A protein helix offers a binder few deep pockets, so how can a small partner hold on to one? The target here is a MarR family DNA-binding transcriptional regulator from Geodermatophilaceae. Its helical site mixes small alanines and greasy side chains with charged groups, and a binder must cover the former while accommodating the latter.

Target sequence: MSVEQQAAGVDGTTCPPSLVELLTLVSRRVARGVTAALAEDGATLDTYRVMRALASGPGRSMSELGAVLCLPPPTATRLVDGLVDAALAYRLPDPGDGRRVLVHLSPGGRLRLDRLEALVVAHESALAAELGAGRVGALVRALTDLV

Starting minibinder: MSEEEVKKFKEKVIKIALELLKEEIKNIQPRKNLVSILFKNHVIVFVYSDQGYFALIFNLKKKKLIRIEKGKDLEALVKKHLKIVKELEEKASQ

Predicted complex (target, then binder):
């Protein structure tokens, strides 16, 4: 069902969708497409999101990962455990606070992430071809301002 | 990877692409450690990674990965994949 059809049927009348309804629908569509692109290389969206978060800094605690990704702690732990088992990530005590354990992306994990980023870029190019690069750029800027 | 190595990678990909596909290139977009080149029906992405390079070709309409290949010789990898994508574009226009 298209976004227009879903929007027209949201409350059983011809009511234009609210901003929150639009963001929900667009987010689901974009996530579905990115998920399909990542699956071409055997990866999931959640795994990609964890790896990307780890690549952005010098390591993250499990609480930081959960917060950044909006994931329940058991889910975040399971995803990290999978990456560690695959040698794509590792855990190391924080030198500044021995009670903290930080998760790091391994060199193999960085290599894997480079492949996944290329797939996401390729998918975004398909979206830009459909909507126009200018519109996509404007949308990204507007959403960035709301974050 | 140093910022200088990444810069040289991007410059070399762009140079080769401009020499080989002048009239057919619509959009070359360098980003952090990759260069994407948009064609009518496909996009090709070249990536600089710690252990060498890789290239992928993605079909825009089908939203599917066509191929991905690693290589240590950037010029050879770029020339090979530009030739492949040109052939794919010719078939799609028929």
């Amino acid at each position: 069902m298209s976004v227009e059809q879903q929007a027209a049927g949201v409350d059983g009348t011809t009511c234009p969708p609210s901003l929150v309804e639009l963001l929900t629908l667009v987010s689901r569509r974009v996530a579905r497409g990115v998920t399909a692109a990542l699956a071409e290389d055997g990866a999931t969206l959640d795994t990609y999101r964890v790896m990307r978060a780890l690549a952005s800094g010098p390591g993250r605690s499990m609480s930081e990962l959960g917060a950044v990704l909006c994931l329940p702690p058991p889910t975040a732990t399971r995803l990290v455990d999978g990456l560690v088992d695959a040698a794509l990530a590792y855990r190391l005590p924080d030198p500044g606070d021995g009670r903290r354990v930080l998760v790091h992306l391994s060199p193999g994990g960085r290599l894997r992430l480079d492949r996944l980023e290329a797939l996401v870029v390729a998918h975004e190019s398909a979206l830009a071809a459909e909507l126009g690069a200018g519109r996509v750029g404007a949308l990204v800027r507007a959403l960035t301002d709301l974050v | 990877m140093s910022e200088e190595e990444v810069k040289k990678f991007k410059e070399k990909v762009i140079k080769i692409a401009l020499e080989l596909l002048k009239e057919e290139i619509k959009n070359i977009q360098p980003r952090k450690n990759l260069v994407s080149i948009l064609f009518k029906n496909h996009v090709i992405v070249f990536v600089y990674s710690d252990q060498g390079y890789f290239a992928l070709i993605f079909n825009l309409k089908k939203k599917k990965l066509i191929r991905i290949e690693k290589g240590k010789d950037l010029e050879a990898l770029v020339k090979k994949h530009l030739k492949i994508v040109k052939e794919l574009e010719e078939k799609a226009s028929q």

All structures and binding outcomes below are predictions from a modelled interface, not measurements. Each design modifies the best design so far and is compared with it.

Q: Binder L56, on strand 4, packs against target A118 and L119. What does L56->F do to predicted binding?

A: It weakens it greatly, so the starting design stays. No reliable bound arrangement emerges, perhaps because the ring is too bulky to lie against the helix here.

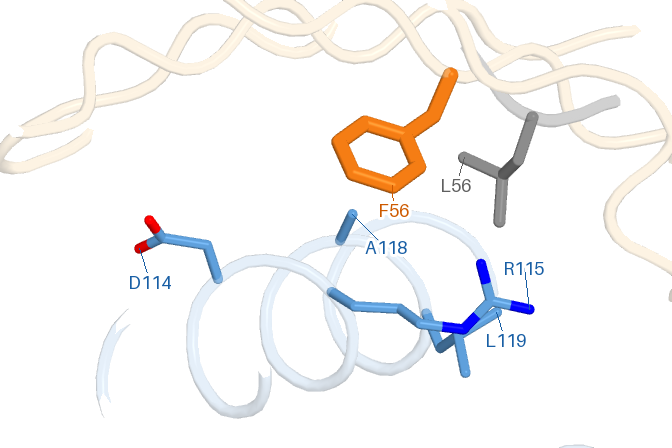
L56->F near target D114, R115, A118 and L119, with the old side chain gray, the new one orange and target residues blue. Dashes in these pictures mark polar contacts in a single prediction; the discussion ignores those that don't recur across predictions.

Q: Binder R31 touches target V121 and pairs with E124, binder L38 grazes target S125, and binder L65 rests on target E40 and L119. Assume R31->F, L38->F and L65->M are introduced. Is binding predicted to drop?

A: Yes, sharply, and all are discarded. The binder's placement becomes uncertain. Removing the arginine's charge may matter, but no single substitution can be blamed.

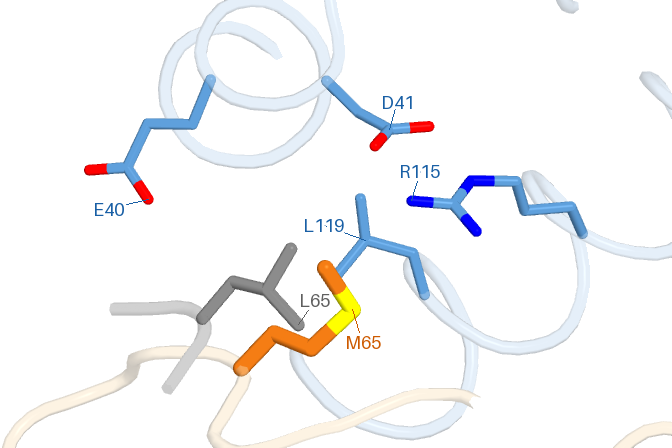
L65->M near target E40, D41, R115 and L119.

Q: How would you describe the impact of L56->S, at the binder leucine covering target A118 and L119?

A: Strongly negative, by prediction, so leucine stays. Again the complex cannot be modelled with confidence. With both a larger and a smaller, polar replacement faring badly, this spot seems to need a medium-sized hydrophobic group.

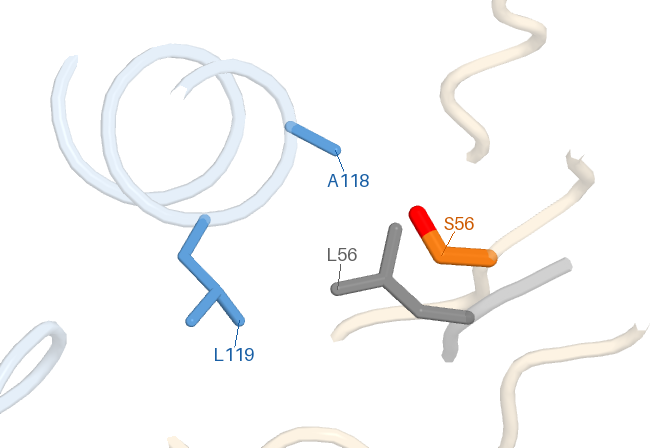
L56->S near target A118 and L119.

Q: Binder L60 lies in a loop against target S125 and A126. Rate L60->F as a modification to binding.

A: Beneficial, the prediction says, making this the best design so far. F60 packs on A126, while binder S36 gains a hydrogen bond to target S125 and binder F58 reaches target L119. Hydrogen bonds to target D114 and a salt bridge to E40 disappear, so the gain may reflect a resettling of the whole interface.

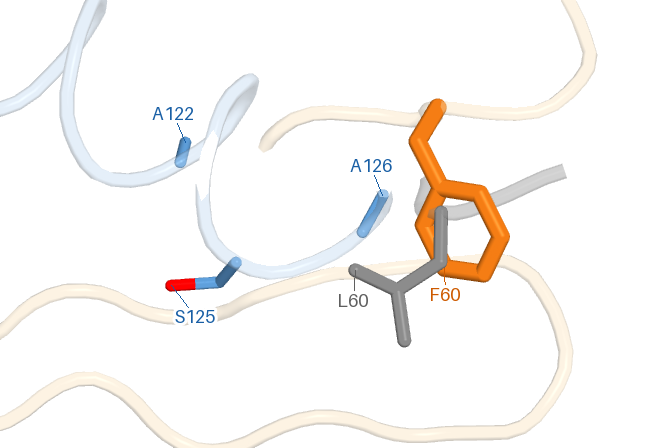
L60->F near target A122, S125 and A126.

Q: Binder F54 covers target D114, R115 and A118. Binder K63 brushes target E40, which binder L65 packs against and hydrogen-bonds through its backbone. What do F54->L, K63->N and L65->E do to predicted binding?

A: They weaken it and are dropped. L54 keeps only R115, N63 makes glancing contacts, and E65 touches target L119 but sits near the like-charged D41. Repulsion and thinner packing are plausible causes, though they cannot be separated.

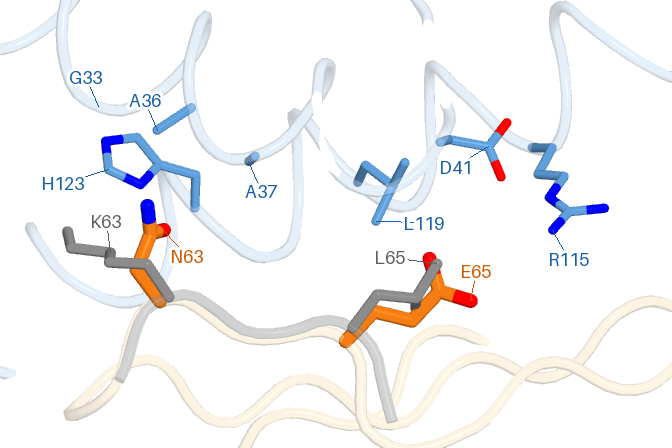
L65->E and K63->N near target G33, A36, A37, D41, R115, L119 and H123.

Q: Assume F54->H alone replaces the binder ring on target D114, R115 and A118. Is binding predicted to drop?

A: Yes, steeply, and phenylalanine remains. The model finds no dependable docking. Despite the charged neighbors, this position probably needs a nonpolar group against their carbon atoms.

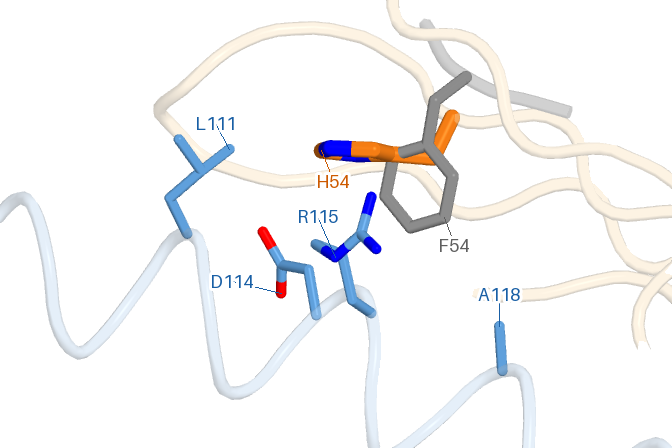
F54->H near target L111, D114, R115 and A118.

Q: Binder L38, on strand 2, now contacts target A129. How would you describe the impact of L38->Q?

A: Negligible in the prediction, and it is not adopted. Q38 packs on target S125, while binder F60 picks up S125 and A129 and binder S36 loses its hydrogen bond. These exchanges may roughly cancel.

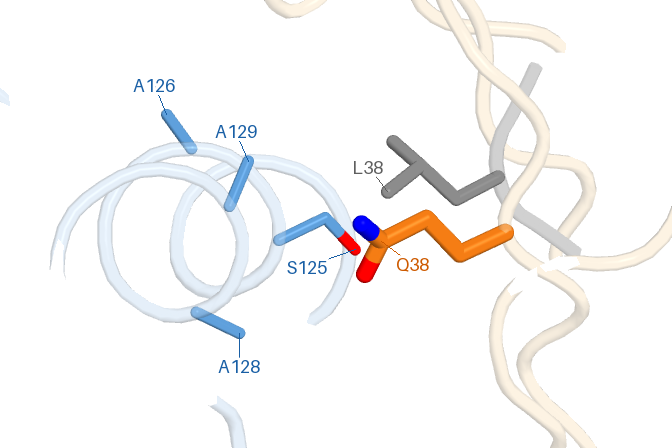
L38->Q near target S125, A126, A128 and A129.

Q: Binder F58, on strand 4, packs against target A37, L119 and A122. Rate F58->Y.

A: Predicted to be beneficial, and it is carried forward. Y58 keeps those contacts and adds target H123. Binder K64 regains its salt bridge to target E40, while binder R31 loses its bridge to target E124. Tyrosine plausibly preserves the ring's packing while offering a hydroxyl to a polar neighbor.

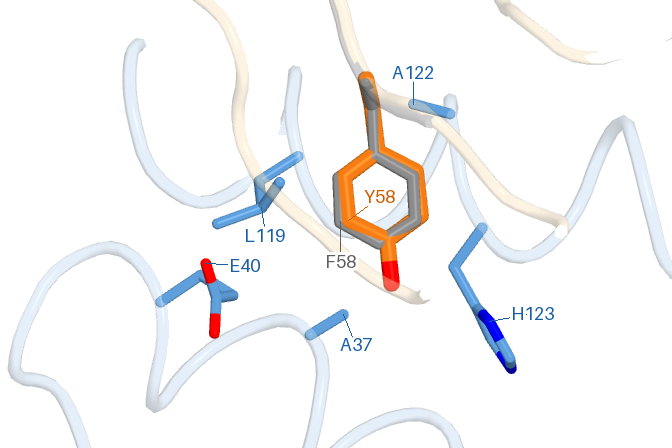
F58->Y near target A37, E40, L119, A122 and H123.

Q: Binder L65, on strand 5, touches target E40 and D41, with a backbone hydrogen bond to E40. What does L65->Y do to predicted binding?

A: It weakens it, so leucine stays. Y65 hydrogen-bonds to target D41 and R115, but the backbone bond goes, binder Y58 leaves target A37 and L119, and K64 loses its salt bridge. The larger ring may disturb its neighbors.

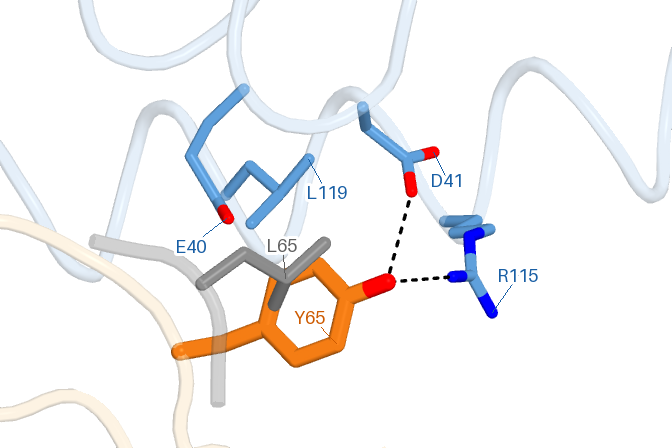
L65->Y near target E40, D41, R115 and L119.

Q: Binder I68, also on strand 5, packs against target R115. Assume I68->R is introduced. Is binding predicted to drop?

A: Yes, and it is set aside. R68 forms a salt bridge with target D41 but still lies against R115, where repulsion may outweigh that gain.

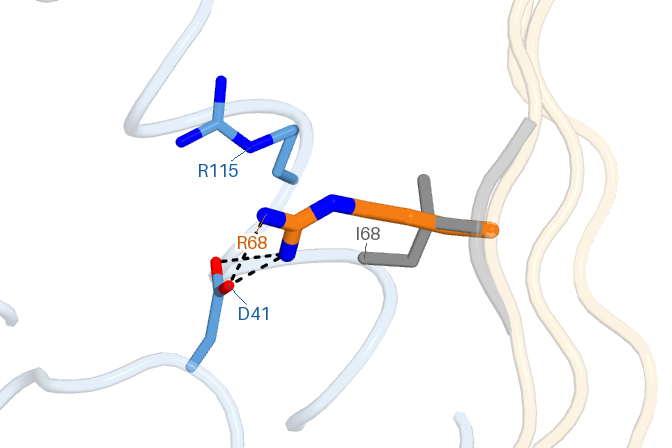
I68->R near target D41 and R115.

Q: Binder N33 and K63 graze target D114 and E40 respectively, and binder V45 sits on target A118 and A122. How would you describe the impact of N33->Y, V45->L and K63->Y?

A: Very negative, as modelled, and none is kept. Y33 has no lasting contact, L45 adds target V121, and Y63 packs on target H123, to which Y58 now hydrogen-bonds. These contacts do not explain the decline.

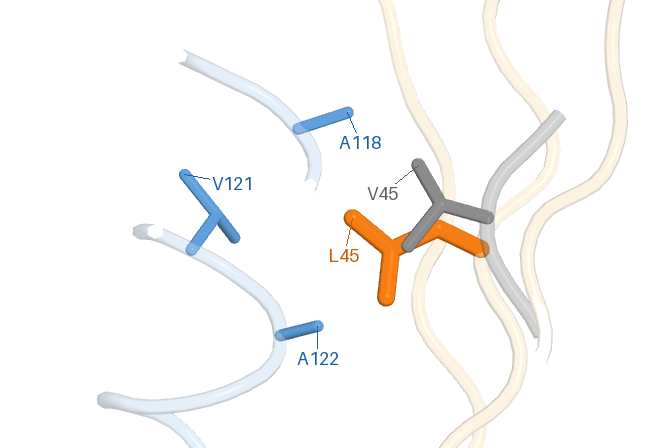
V45->L near target A118, V121 and A122.

Q: Binder S49, in a loop, lightly touches target L111 and D114. Rate S49->M.

A: Harmful, by prediction, so serine stays. M49 makes the same faint contacts, leaving the cause unclear, although it cannot donate a side-chain hydrogen bond to D114.

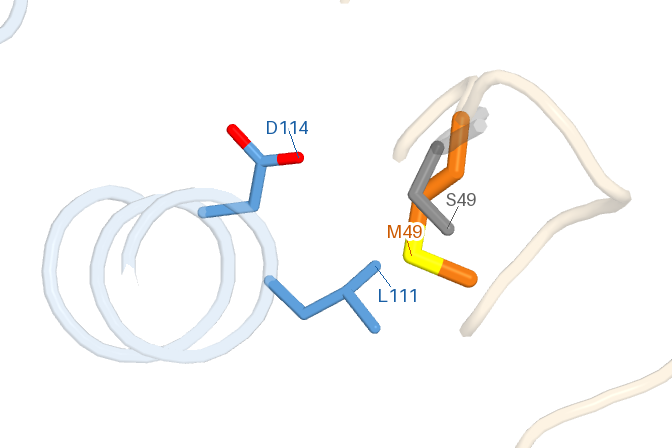
S49->M near target L111 and D114.

Q: Binder V35 has no steady target contact, F54 covers target D114, R115 and A118, and F60 touches target A126. What do V35->L, F54->I and F60->L do to predicted binding?

A: They strengthen it, giving a new best design so far. L35 stays off the target, I54 packs on D114 and R115, and the restored L60 covers S125 and A126. Binder P30 gains target V121, and binder R31 pairs with target E117 despite nearing the positive R52. The binder may sit better overall, but the credit cannot be divided.

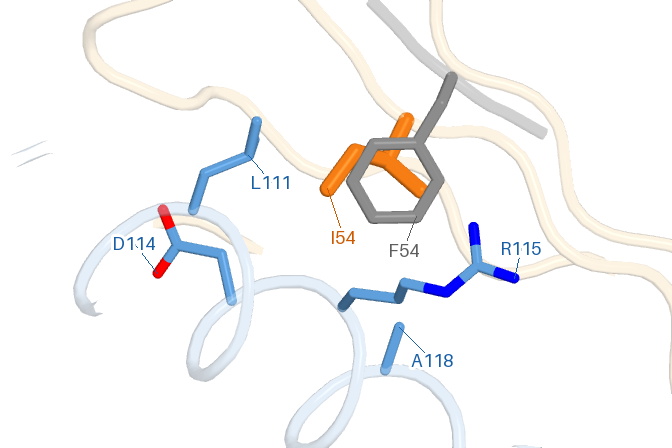
F54->I near target L111, D114, R115 and A118.

Q: Binder Y58 now packs against target L119, A122 and H123 and hydrogen-bonds to H123. Assume Y58->L is introduced. Is binding predicted to drop?

A: Yes, heavily, so tyrosine stays. L58 retains only A122, and binder contacts with target E117, A118 and V121 are rearranged. Leucine apparently lacks the reach to span this patch.

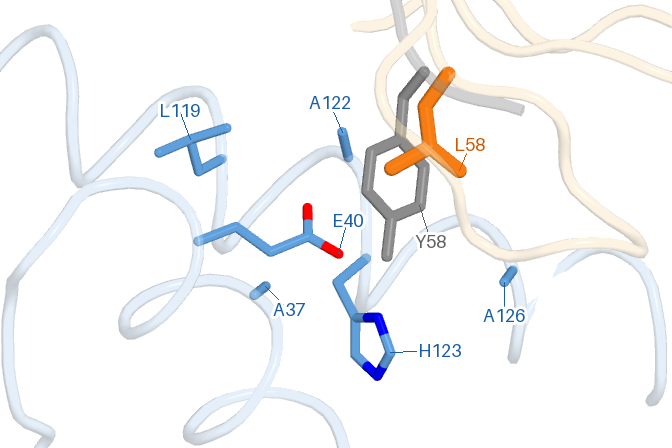
Y58->L near target A37, E40, L119, A122, H123 and A126.

Q: Binder K63 now lies along target H123 and A126 and forms a salt bridge with E130. How would you describe the impact of K63->N?

A: Negative, according to the prediction, and lysine is retained. N63 touches only H123, probably because a short, neutral amide supplies neither the length nor the charge for E130.

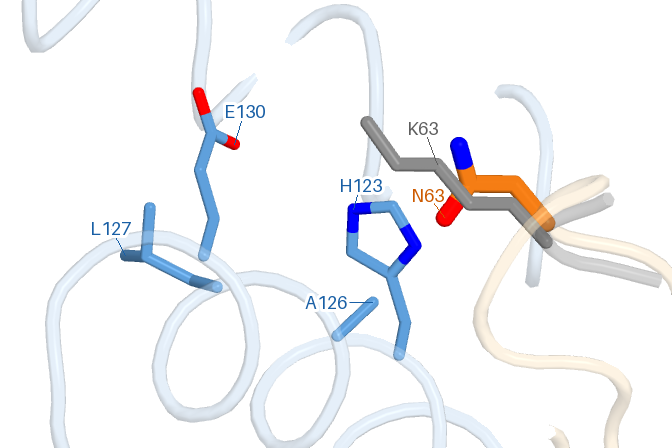
K63->N near target H123, A126, L127 and E130.

Q: Binder S49 now hydrogen-bonds to target D114. Rate S49->R.

A: Predicted to be harmful, and it is not kept. R49 touches target L111 and forms a salt bridge with D114, but binder V47 loses D114, and binder Q51 loses L111 and its hydrogen bond to the target's P107 backbone. As with methionine, a long side chain may suit this loop poorly.

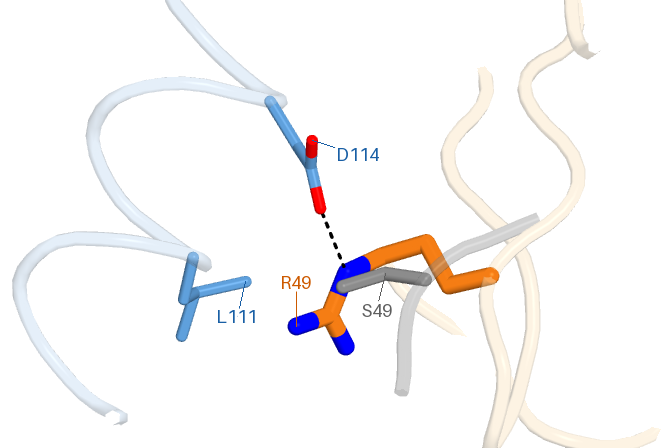
S49->R near target L111 and D114.

The best design overall differs from the start by V35->L, F54->I and F58->Y. Its interface is modelled confidently, and it is predicted to bind far better than the starting design.

Final sequence: MSEEEVKKFKEKVIKIALELLKEEIKNIQPRKNLLSILFKNHVIVFVYSDQGYIALIYNLKKKKLIRIEKGKDLEALVKKHLKIVKELEEKASQ

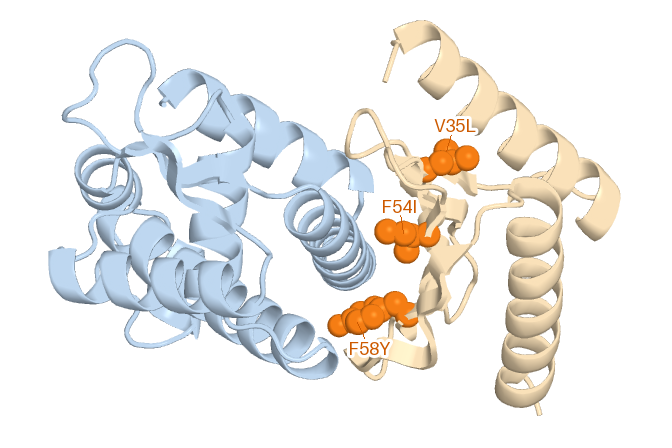
The final complex, with the target pale blue, the binder pale orange and side chains that differ from the start as orange spheres.

The predictions favor a nonpolar sheet laid along the target helix around A118, L119, V121 and A122, with binder L34, V43 and V45 supporting leucine at 56 and tyrosine at 58, which also reaches target H123. Binder positions 54, 60, 65 and 68 suit hydrophobic side chains, although the choice at 54 and 60 may depend on the rest of the design. Around this core, the models favor a small serine at binder 49 for target D114 and lysine at binder 63 for target E130, with binder R31 and K64 meeting other target glutamates.

They disfavor phenylalanine or serine at binder 56, histidine at 54, loss of the ring at 58, long side chains at 49, tyrosine at 65 and a positive charge at 68 beside target R115. A new salt bridge or hydrogen bond is not expected to help if it costs the contacts around it.